# A Nanobody Against a tRNA Methyltransferase, Contact by Contact

## The target and its site

The target is tRNA (Cmo5U34)-methyltransferase from bacteria, shown here as a sequence that may be only one domain of the protein. Enzymes of this name act on uridine 34, the wobble position of certain tRNAs. The binder is a nanobody, a single antibody domain that reaches its target mainly through three loops, CDR1, CDR2 and CDR3. Residues are numbered sequentially along each chain as shown, not by an antibody scheme.

Target sequence: MAAHRGGPFDGATCLLTLHFIPREERLRTLVELRQRLKPGAPLIVAHHSFPQTKAEKAIWLERYAAFAIASGVPIEKARNAAKEIGNKLPVLSPEQDEALLQEAGFSGTRVFYAGLTFRGWITFNS

Starting nanobody sequence: QVQLQESGGGLVQPGGSLRLSCAASGDLRRFLYVGWYRQAPGHQRELVAVKFGSTYALYTESVKGRFTISRDNARKMVYLQMNSLKPEDTAVYYCNAKTPLFALGPDGPGTYWGQGTQVTVSS

Predicted starting complex, target first:
């Protein structure tokens, strides 16, 4: 995590962190980050974000595990990681995460990364 | 498994320029970010520049306006163009990249480092 304390800052990053935080607290965290940024400053944010319907969740987690196995991760470790993502992390869909960014007061959101279950955005304080 | 290999370091006079290159053995698009760190003797390794996709770069304050990070996905190369070099830029420069797949095993995050290349700016 690369969030800057204090402020105001010229930019901030919040990487691989928000997927541990439930929706309401995720919003509060995003608002706090925005308030610590200069007008026009970017926030870079990335974490697990994929469709959360029952059927799509299963497909995306299977793809995650399959990629890990193909990359040499032992099968049990890959499947256990997918189970933890599915069962223990409060993952949101990309549409939900994008809506939270807008609700927190960010604008101009663009995807800079999409790979497997991960999504990354660049977004701006006004 | 990704390998990163730096090149382009050397000795240069103050005010001079160098371009560091970092060759990756795999597809750069798998990385959440690519970047450069440096470490001077007796100091902690510090961030110099990081690039997120093709659109945004972050620089440490002391190099803003002088250094530019770029990437070439087709060539699997990351570059650091260093202009207006100062003696305080003397350090070993490390290429760095991260994938978000760190939950895949006990070796942790997909964080990759090169071996480093020496840059010396003589006063």
């Amino acid at each position: 995590m690369a969030a800057h304390r204090g402020g105001p800052f010229d930019g901030a990053t919040c990487l691989l962190t928000l997927h541990f935080i439930p929706r309401e607290e995720r919003l509060r965290t995003l608002v706090e980050l925005r308030q610590r940024l200069k007008p026009g400053a970017p926030l870079i944010v990335a974490h697990h974000s994929f469709p959360q319907t029952k059927a799509e969740k299963a497909i995306w987690l299977e793809r995650y595990a399959a990629f890990a196995i193909a990359s040499g991760v032992p099968i049990e470790k890959a499947r256990n990681a997918a189970k933890e993502i599915g069962n223990k992390l409060p993952v949101l869909s990309p549409e939900q995460d994008e809506a939270l960014l807008q609700e927190a007061g960010f604008s101009g959101t663009r995807v800079f990364y999409a790979g497997l279950t991960f999504r990354g955005w660049i977004t701006f304080n006004s | 498994q990704v390998q990163l290999q730096e090149s382009g370091g050397g000795l240069v006079q103050p005010g001079g320029s160098l371009r560091l290159s970092c060759a990756a053995s795999g597809d750069l698009r798998r990385f959440l970010y690519v970047g450069w760190y440096r470490q001077a003797p007796g100091h902690q390794r510090e961030l110099v520049a990081v690039k997120f996709g093709s659109t945004y770069a972050l620089y440490t304050e002391s190099v803003k306006g002088r250094f530019t990070i770029s990437r070439d996905n087709a060539r699997k190369m990351v570059y650091l163009q260093m202009n207006s070099l100062k003696p305080e830029d003397t350090a070993v420069y490390y290429c760095n990249a991260k994938t978000p797949l760190f939950a895949l095993g006990p070796d942790g995050p997909g964080t990759y480092w090169g071996q480093g290349t020496q840059v010396t700016v003589s006063s």

The nanobody sits on a largely greasy surface. Target strands supply Thr13, Leu15, Pro42, Ile44, Ala46, Phe112, Tyr113, Phe118 and Ile122, a helix supplies Phe67, and loops add Leu16 and Leu116. Asp10 brings a negative charge to the edge.

In the starting nanobody, Leu32 and Tyr33 of CDR1, Phe52 and Tyr56 of CDR2, and Pro100 and Leu101 of CDR3 all pack against this surface. The backbone of Arg30 hydrogen-bonds to target Tyr113. In the framework, Lys64 forms a salt bridge with target Asp10, while Glu61 places a like charge near it.

Every structure and every change in binding described here is a computational model's prediction, not an observation.

## The centre of CDR1 and the tip of CDR2

The first mutation is leucine 32 to isoleucine, in CDR1. In the parent sequence, Leu32 packs on target Leu15, Leu16, Ala46, Phe112 and Tyr113. The mutant's engagement with the target likely fades, and by a large margin, so the parent sequence stays as it is. The model finds no placement it trusts, which leaves the new contacts unknown. The two side chains are equally greasy and equal in size but branch at different points, so shape may matter here; the contacts alone don't settle it.

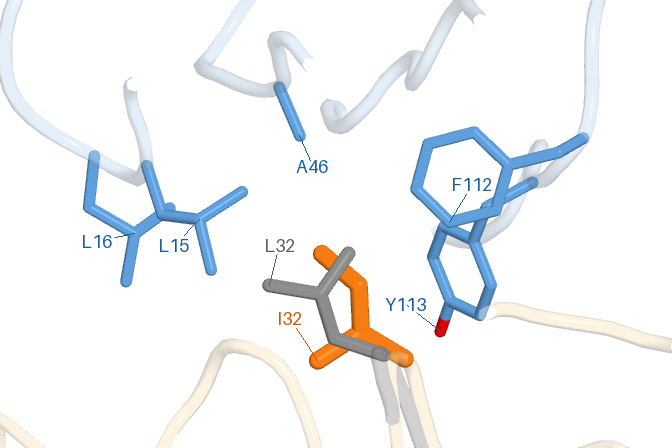
Close-up of leucine 32 to isoleucine, with the old side chain in gray, the new one in orange and target residues Leu15, Leu16, Ala46, Phe112 and Tyr113 in blue. Throughout, dashed lines are the polar contacts of just the one model drawn; the discussion ignores those that don't recur across predictions.

The next mutant pairs glycine 53 to leucine with threonine 55 to valine, both in CDR2. Gly53 only grazes target Phe112, and Thr55 only grazes target Ile122. The effect of the pair on predicted binding, judged against the parent sequence, is a large reduction, and neither mutation is kept. No reliable pose emerges. Leucine is much bulkier than glycine and may crowd the loop, but the two mutations are not separated.

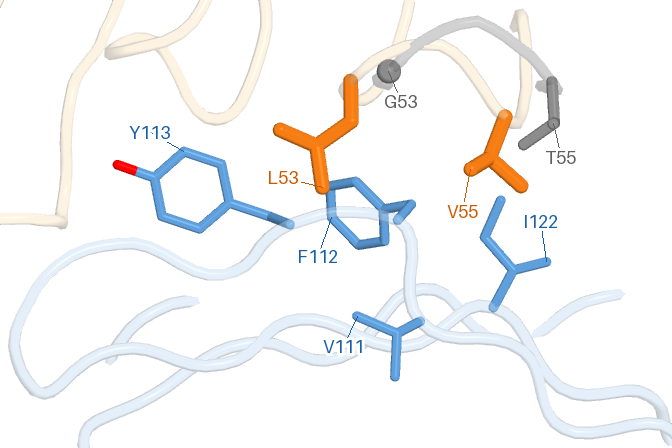
Close-up of threonine 55 to valine and glycine 53 to leucine, laid onto the earlier pose, with target residues Val111, Phe112, Tyr113 and Ile122.

## The CDR3 loop

Alanine 103 to methionine changes a CDR3 residue that has no lasting contact with the target. The mutation is predicted to weaken binding greatly, and alanine stays. The model can't say with confidence where the mutant sits. Methionine is much larger than alanine, so added bulk is a plausible cause, though no contact shows it.

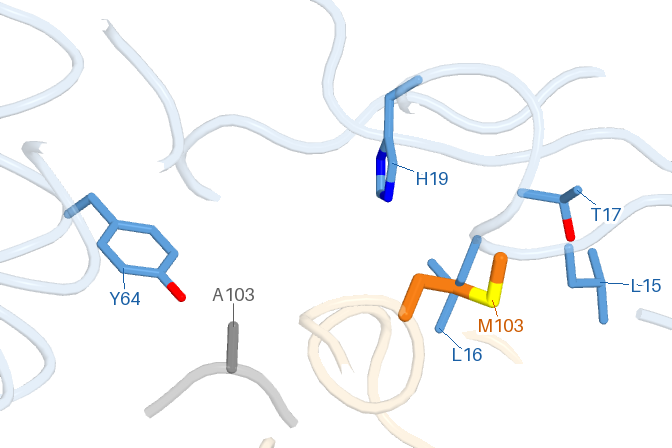
Close-up of alanine 103 to methionine, laid onto the earlier pose, with target residues Leu15, Leu16, Thr17, His19 and Tyr64.

Proline 100 to leucine comes next. Pro100 packs on target Leu16, Tyr113 and Phe118. What is modelled in this case is a swap of one greasy side chain for another, and it appears to impair binding to the target severely; the parent sequence keeps its proline. The resulting pose is too uncertain to read contacts from. Proline stiffens the backbone in a way leucine does not, so a looser loop may be part of the reason.

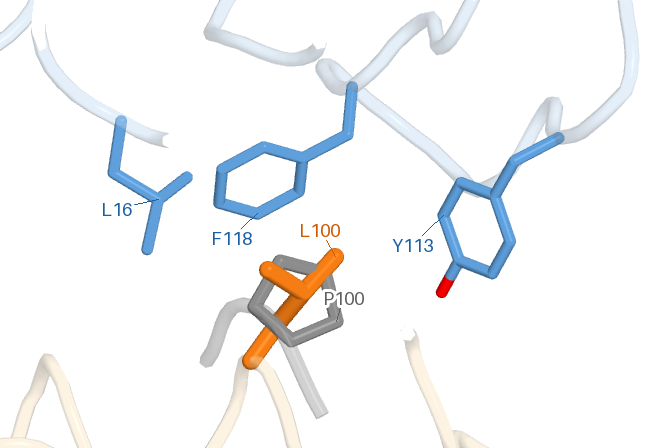
Close-up of proline 100 to leucine, with target residues Leu16, Tyr113 and Phe118.

## The tyrosines of CDR1 and CDR2

Tyrosine 56 to leucine alters a CDR2 side chain that packs on target Pro42, Ile44 and Ile122. The mutant's engagement with the target likely fades, again by a large margin, and the mutation is dropped. With no dependable pose, its contacts can't be compared. Leucine is greasy but smaller and has no aromatic ring, which suggests that grease alone doesn't replace tyrosine here.

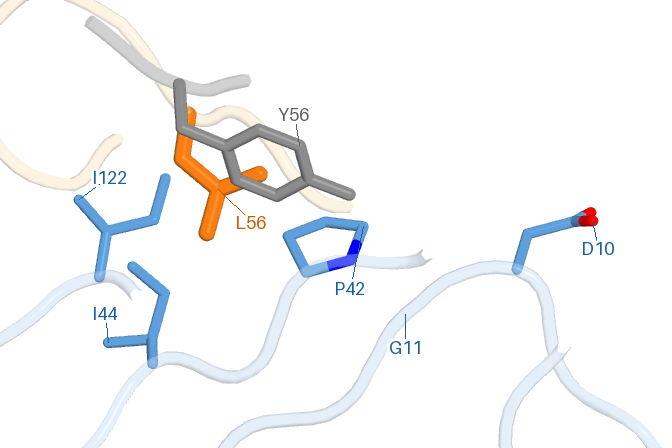
Close-up of tyrosine 56 to leucine, with target residues Asp10, Gly11, Pro42, Ile44 and Ile122.

Another mutant combines tyrosine 33 to isoleucine, in CDR1, with tyrosine 56 to aspartate. Tyr33 packs on target Leu15, and Tyr56 makes the contacts just described. The effect of the double mutation on predicted binding, judged against the parent sequence, is a large reduction, so both tyrosines remain. The model again settles on no convincing arrangement. Aspartate puts a negative charge where a ring met greasy residues, a likely poor match, but the share due to position 33 can't be told apart.

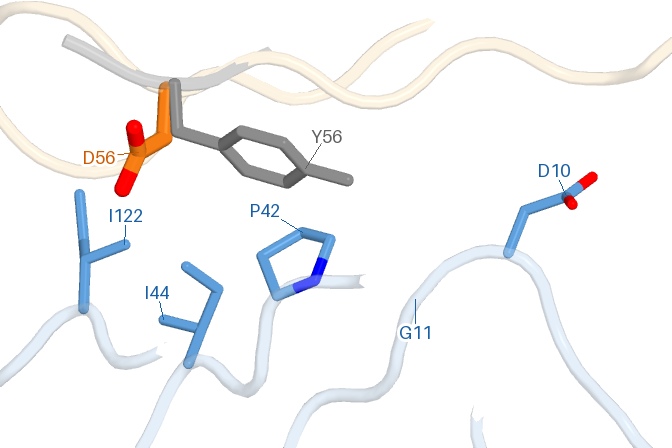
Close-up of tyrosine 56 to aspartate, laid onto the earlier pose, with target residues Asp10, Gly11, Pro42, Ile44 and Ile122.

## Further along CDR3

Proline 106 to tryptophan changes a residue with no steady target contact. The mutation is predicted to weaken binding greatly, and it is not carried forward. The mutant's position on the target is unresolved. Tryptophan's large ring system may disturb the loop, but the parent's contacts offer no direct explanation.

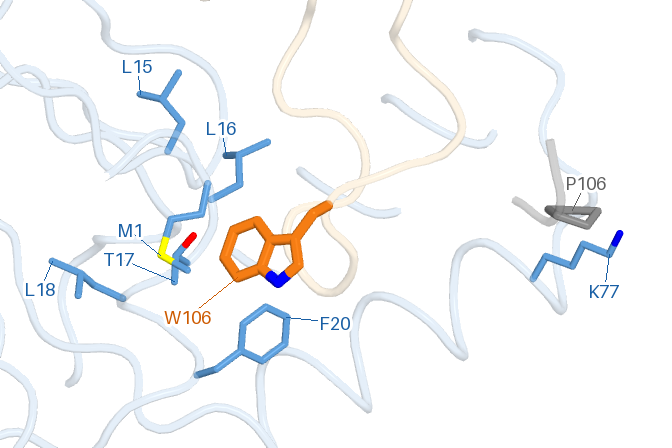
Close-up of proline 106 to tryptophan, laid onto the earlier pose, with target residues Met1, Leu15, Leu16, Thr17, Leu18, Phe20 and Lys77.

Leucine 104 to tyrosine affects a residue that only brushes target Val73. What is modelled in this case is a larger, more polar side chain, and it appears to impair binding to the target severely, so leucine 104 is retained. No trustworthy contacts can be listed for the tyrosine. Its extra size or its hydroxyl group may fit poorly beside valine.

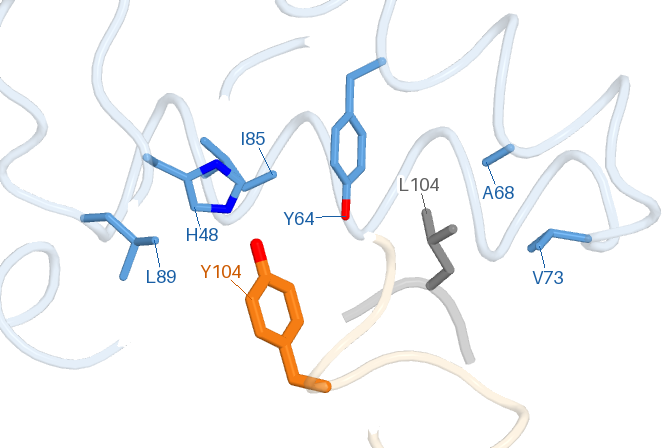
Close-up of leucine 104 to tyrosine, laid onto the earlier pose, with target residues His48, Tyr64, Ala68, Val73, Ile85 and Leu89.

## The arginines of CDR1

This mutant joins arginine 29 to lysine, in CDR1, with tyrosine 56 to glycine. Arg29 has only a marginal contact with target Tyr113, whereas Tyr56 packs on Pro42, Ile44 and Ile122. The mutant's engagement with the target likely fades by a large margin, and the parent sequence is unchanged. Its pose is not reliable. Glycine has no side chain to fill tyrosine's place, a probable contributor, while lysine 29 keeps the positive charge and its own effect remains unknown.

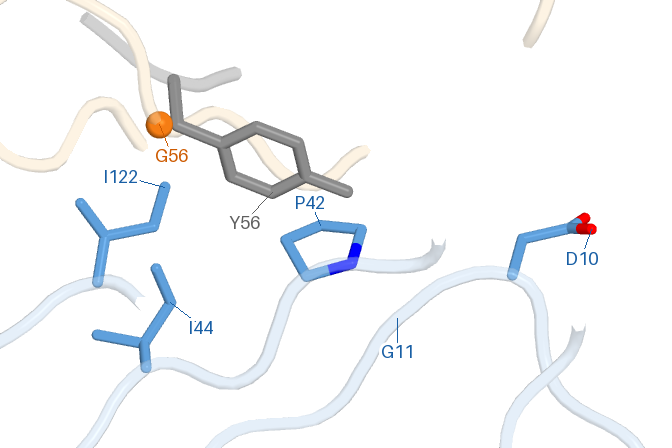
Close-up of tyrosine 56 to glycine, with target residues Asp10, Gly11, Pro42, Ile44 and Ile122.

Arginine 30 to leucine replaces a charged side chain whose backbone hydrogen-bonds to target Tyr113. The effect on predicted binding, judged against the parent sequence, is a plain improvement, and leucine 30 joins the parent sequence. The backbone hydrogen bond remains. Lys64's salt bridge with target Asp10 disappears, as does Glu61's unfavorable closeness to it. Leucine probably suits the greasy surroundings better than a charge does, although no new side-chain contact appears to prove it.

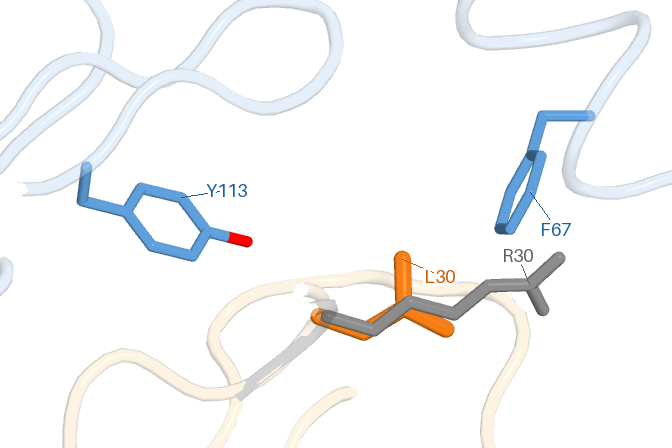
Close-up of arginine 30 to leucine, with target residues Phe67 and Tyr113.

## Proline 100 and the middle of CDR2

Glycine 53 to phenylalanine and proline 100 to tryptophan are now tried together. Gly53 barely meets target Phe112; Pro100 packs on Leu16, Tyr113 and Phe118. The pair is predicted to weaken binding greatly, and neither mutation is kept. The model offers no firm pose. Both new side chains are large and aromatic, so crowding is possible, but the two effects can't be divided.

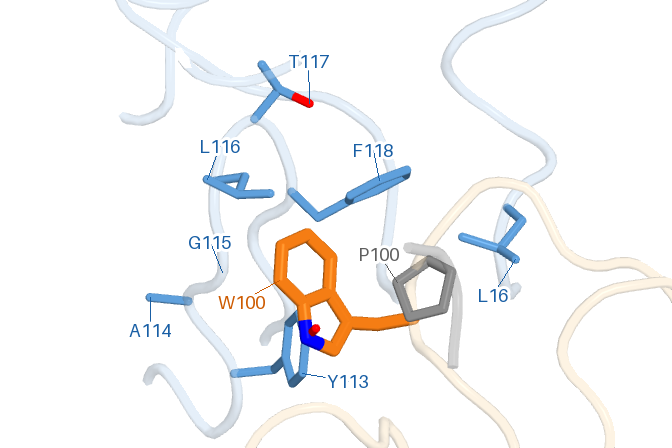
Close-up of proline 100 to tryptophan, laid onto the earlier pose, with target residues Leu16, Tyr113, Ala114, Gly115, Leu116, Thr117 and Phe118.

The next mutant carries leucine 30 to asparagine and tyrosine 56 to glutamine. Leu30 holds Tyr113 through its backbone, and Tyr56 packs on Pro42, Ile44 and Ile122. What is modelled in this case is two polar replacements, and together they appear to impair binding to the target plainly; leucine 30 and tyrosine 56 stay. Both positions keep their listed contacts, and the salt bridge between Lys64 and target Asp10 returns, with Glu61 near Asp10 again. Leu32, however, loses target Leu16. The added polarity may suit this greasy site less well, though neither mutation can be blamed alone.

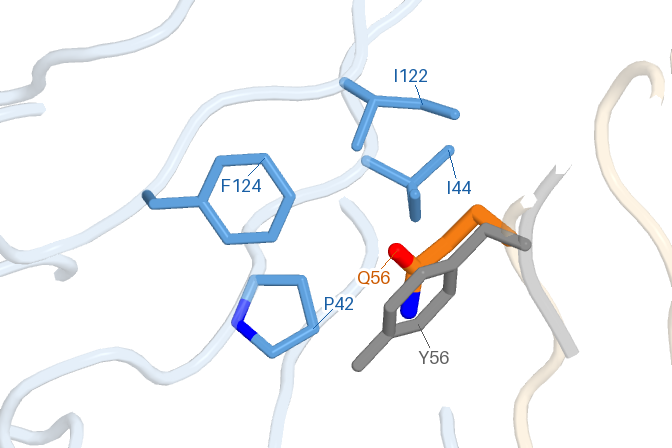
Close-up of tyrosine 56 to glutamine, with target residues Pro42, Ile44, Ile122 and Phe124.

Proline 100 to leucine is tested once more, now beside leucine 30. Pro100 still packs on target Leu16, Tyr113 and Phe118. The mutant's engagement with the target likely fades by a large margin, and proline remains. Here the model does show contacts: leucine 100 touches the same three residues, but the whole pose shifts and Leu101 loses Phe118. Matching proline's contacts is evidently not enough in the model, which fits the idea that its stiffness matters.

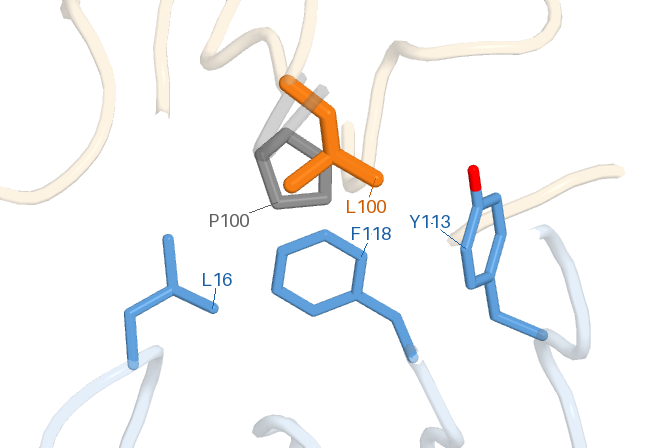
Close-up of proline 100 to leucine, with target residues Leu16, Tyr113 and Phe118.

## The tip of CDR2 and residue 30

Serine 54 to glutamate and threonine 55 to isoleucine change neighbors in CDR2, neither with a steady target contact in the parent sequence. The effect of the pair on predicted binding, judged against the parent sequence, is a plain improvement, and both are carried forward. Isoleucine 55 now packs on target Arg110 and Phe112, and Leu104 packs on Val73. Glutamate 54 still has no steady contact. The new greasy packing probably helps, but the pair was never split, so glutamate's part is open.

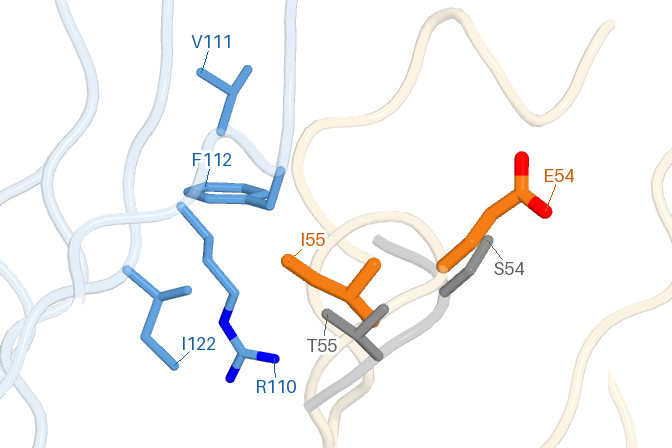
Close-up of threonine 55 to isoleucine and serine 54 to glutamate, with target residues Arg110, Val111, Phe112 and Ile122.

Leucine 30 to arginine and isoleucine 55 to threonine restore two earlier residues while glutamate 54 stays. In the parent sequence, Leu30 now packs on target Phe67 as well as holding Tyr113 through its backbone, and Ile55 packs on Arg110 and Phe112. The double mutation is predicted to weaken binding plainly, so leucine and isoleucine remain. Arginine 30 keeps only the backbone hydrogen bond, threonine 55 just skims Arg110, and Leu104 loses Val73. Glu61 is again close to Asp10. Lost greasy packing is the likeliest reason, shared between the two positions in unknown proportion.

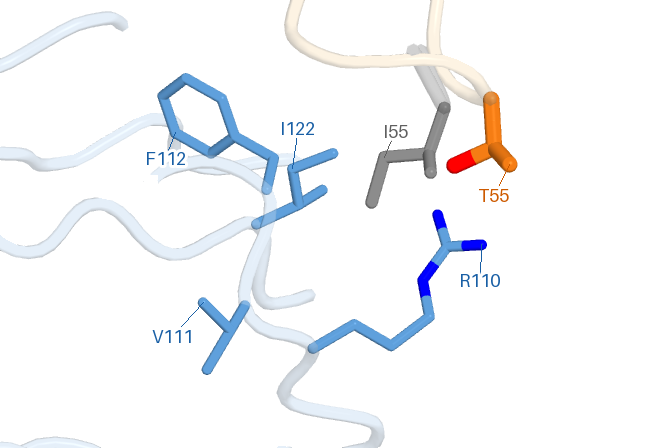
Close-up of isoleucine 55 to threonine, with target residues Arg110, Val111, Phe112 and Ile122.

## The nanobody that results

The best design carries three changes from the start: leucine 30, glutamate 54 and isoleucine 55. Its predicted binding is far better than that of the starting nanobody, and the model is moderately confident in its interface.

Best nanobody sequence: QVQLQESGGGLVQPGGSLRLSCAASGDLRLFLYVGWYRQAPGHQRELVAVKFGEIYALYTESVKGRFTISRDNARKMVYLQMNSLKPEDTAVYYCNAKTPLFALGPDGPGTYWGQGTQVTVSS

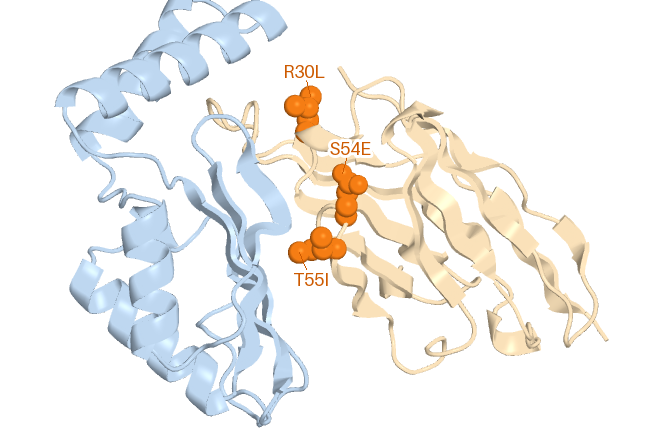
The whole complex, with the target in pale blue, the nanobody in pale orange and the side chains that differ from the start as orange spheres.

## What this target wants from a binder

The predictions favor a greasy, well-fitted surface carried by all three loops. In CDR1, they favor leucine at position 30 over arginine, a preference seen in isolation, and leucine at 32 over isoleucine. Tyr33 packs on target Leu15, but its importance was never tested alone.

In CDR2, tyrosine 56 looks central. Leucine alone in its place is predicted to be costly, and aspartate, glycine and glutamine all appear in weaker mutants, though always with a partner mutation. Isoleucine at 55 is favored alongside glutamate 54, with the credit undivided. Large side chains at glycine 53 appear only in failed pairs, so caution there is reasonable but unproven.

In CDR3, proline 100 is favored over leucine in two backgrounds, even when the contacts are matched. The predictions also advise against methionine at 103, tyrosine at 104 and tryptophan at 106. Leu101 and Phe102 pack on target Phe67 in the best design, and Phe52 of CDR2 packs on Ile44 and Phe112, but none of these three was varied.

Finally, the salt bridge to target Asp10 seems dispensable: it vanishes in a mutant predicted to bind better and returns in one predicted to bind worse. Here the predictions favor greasy contact and a well-held loop over added charge or bulk.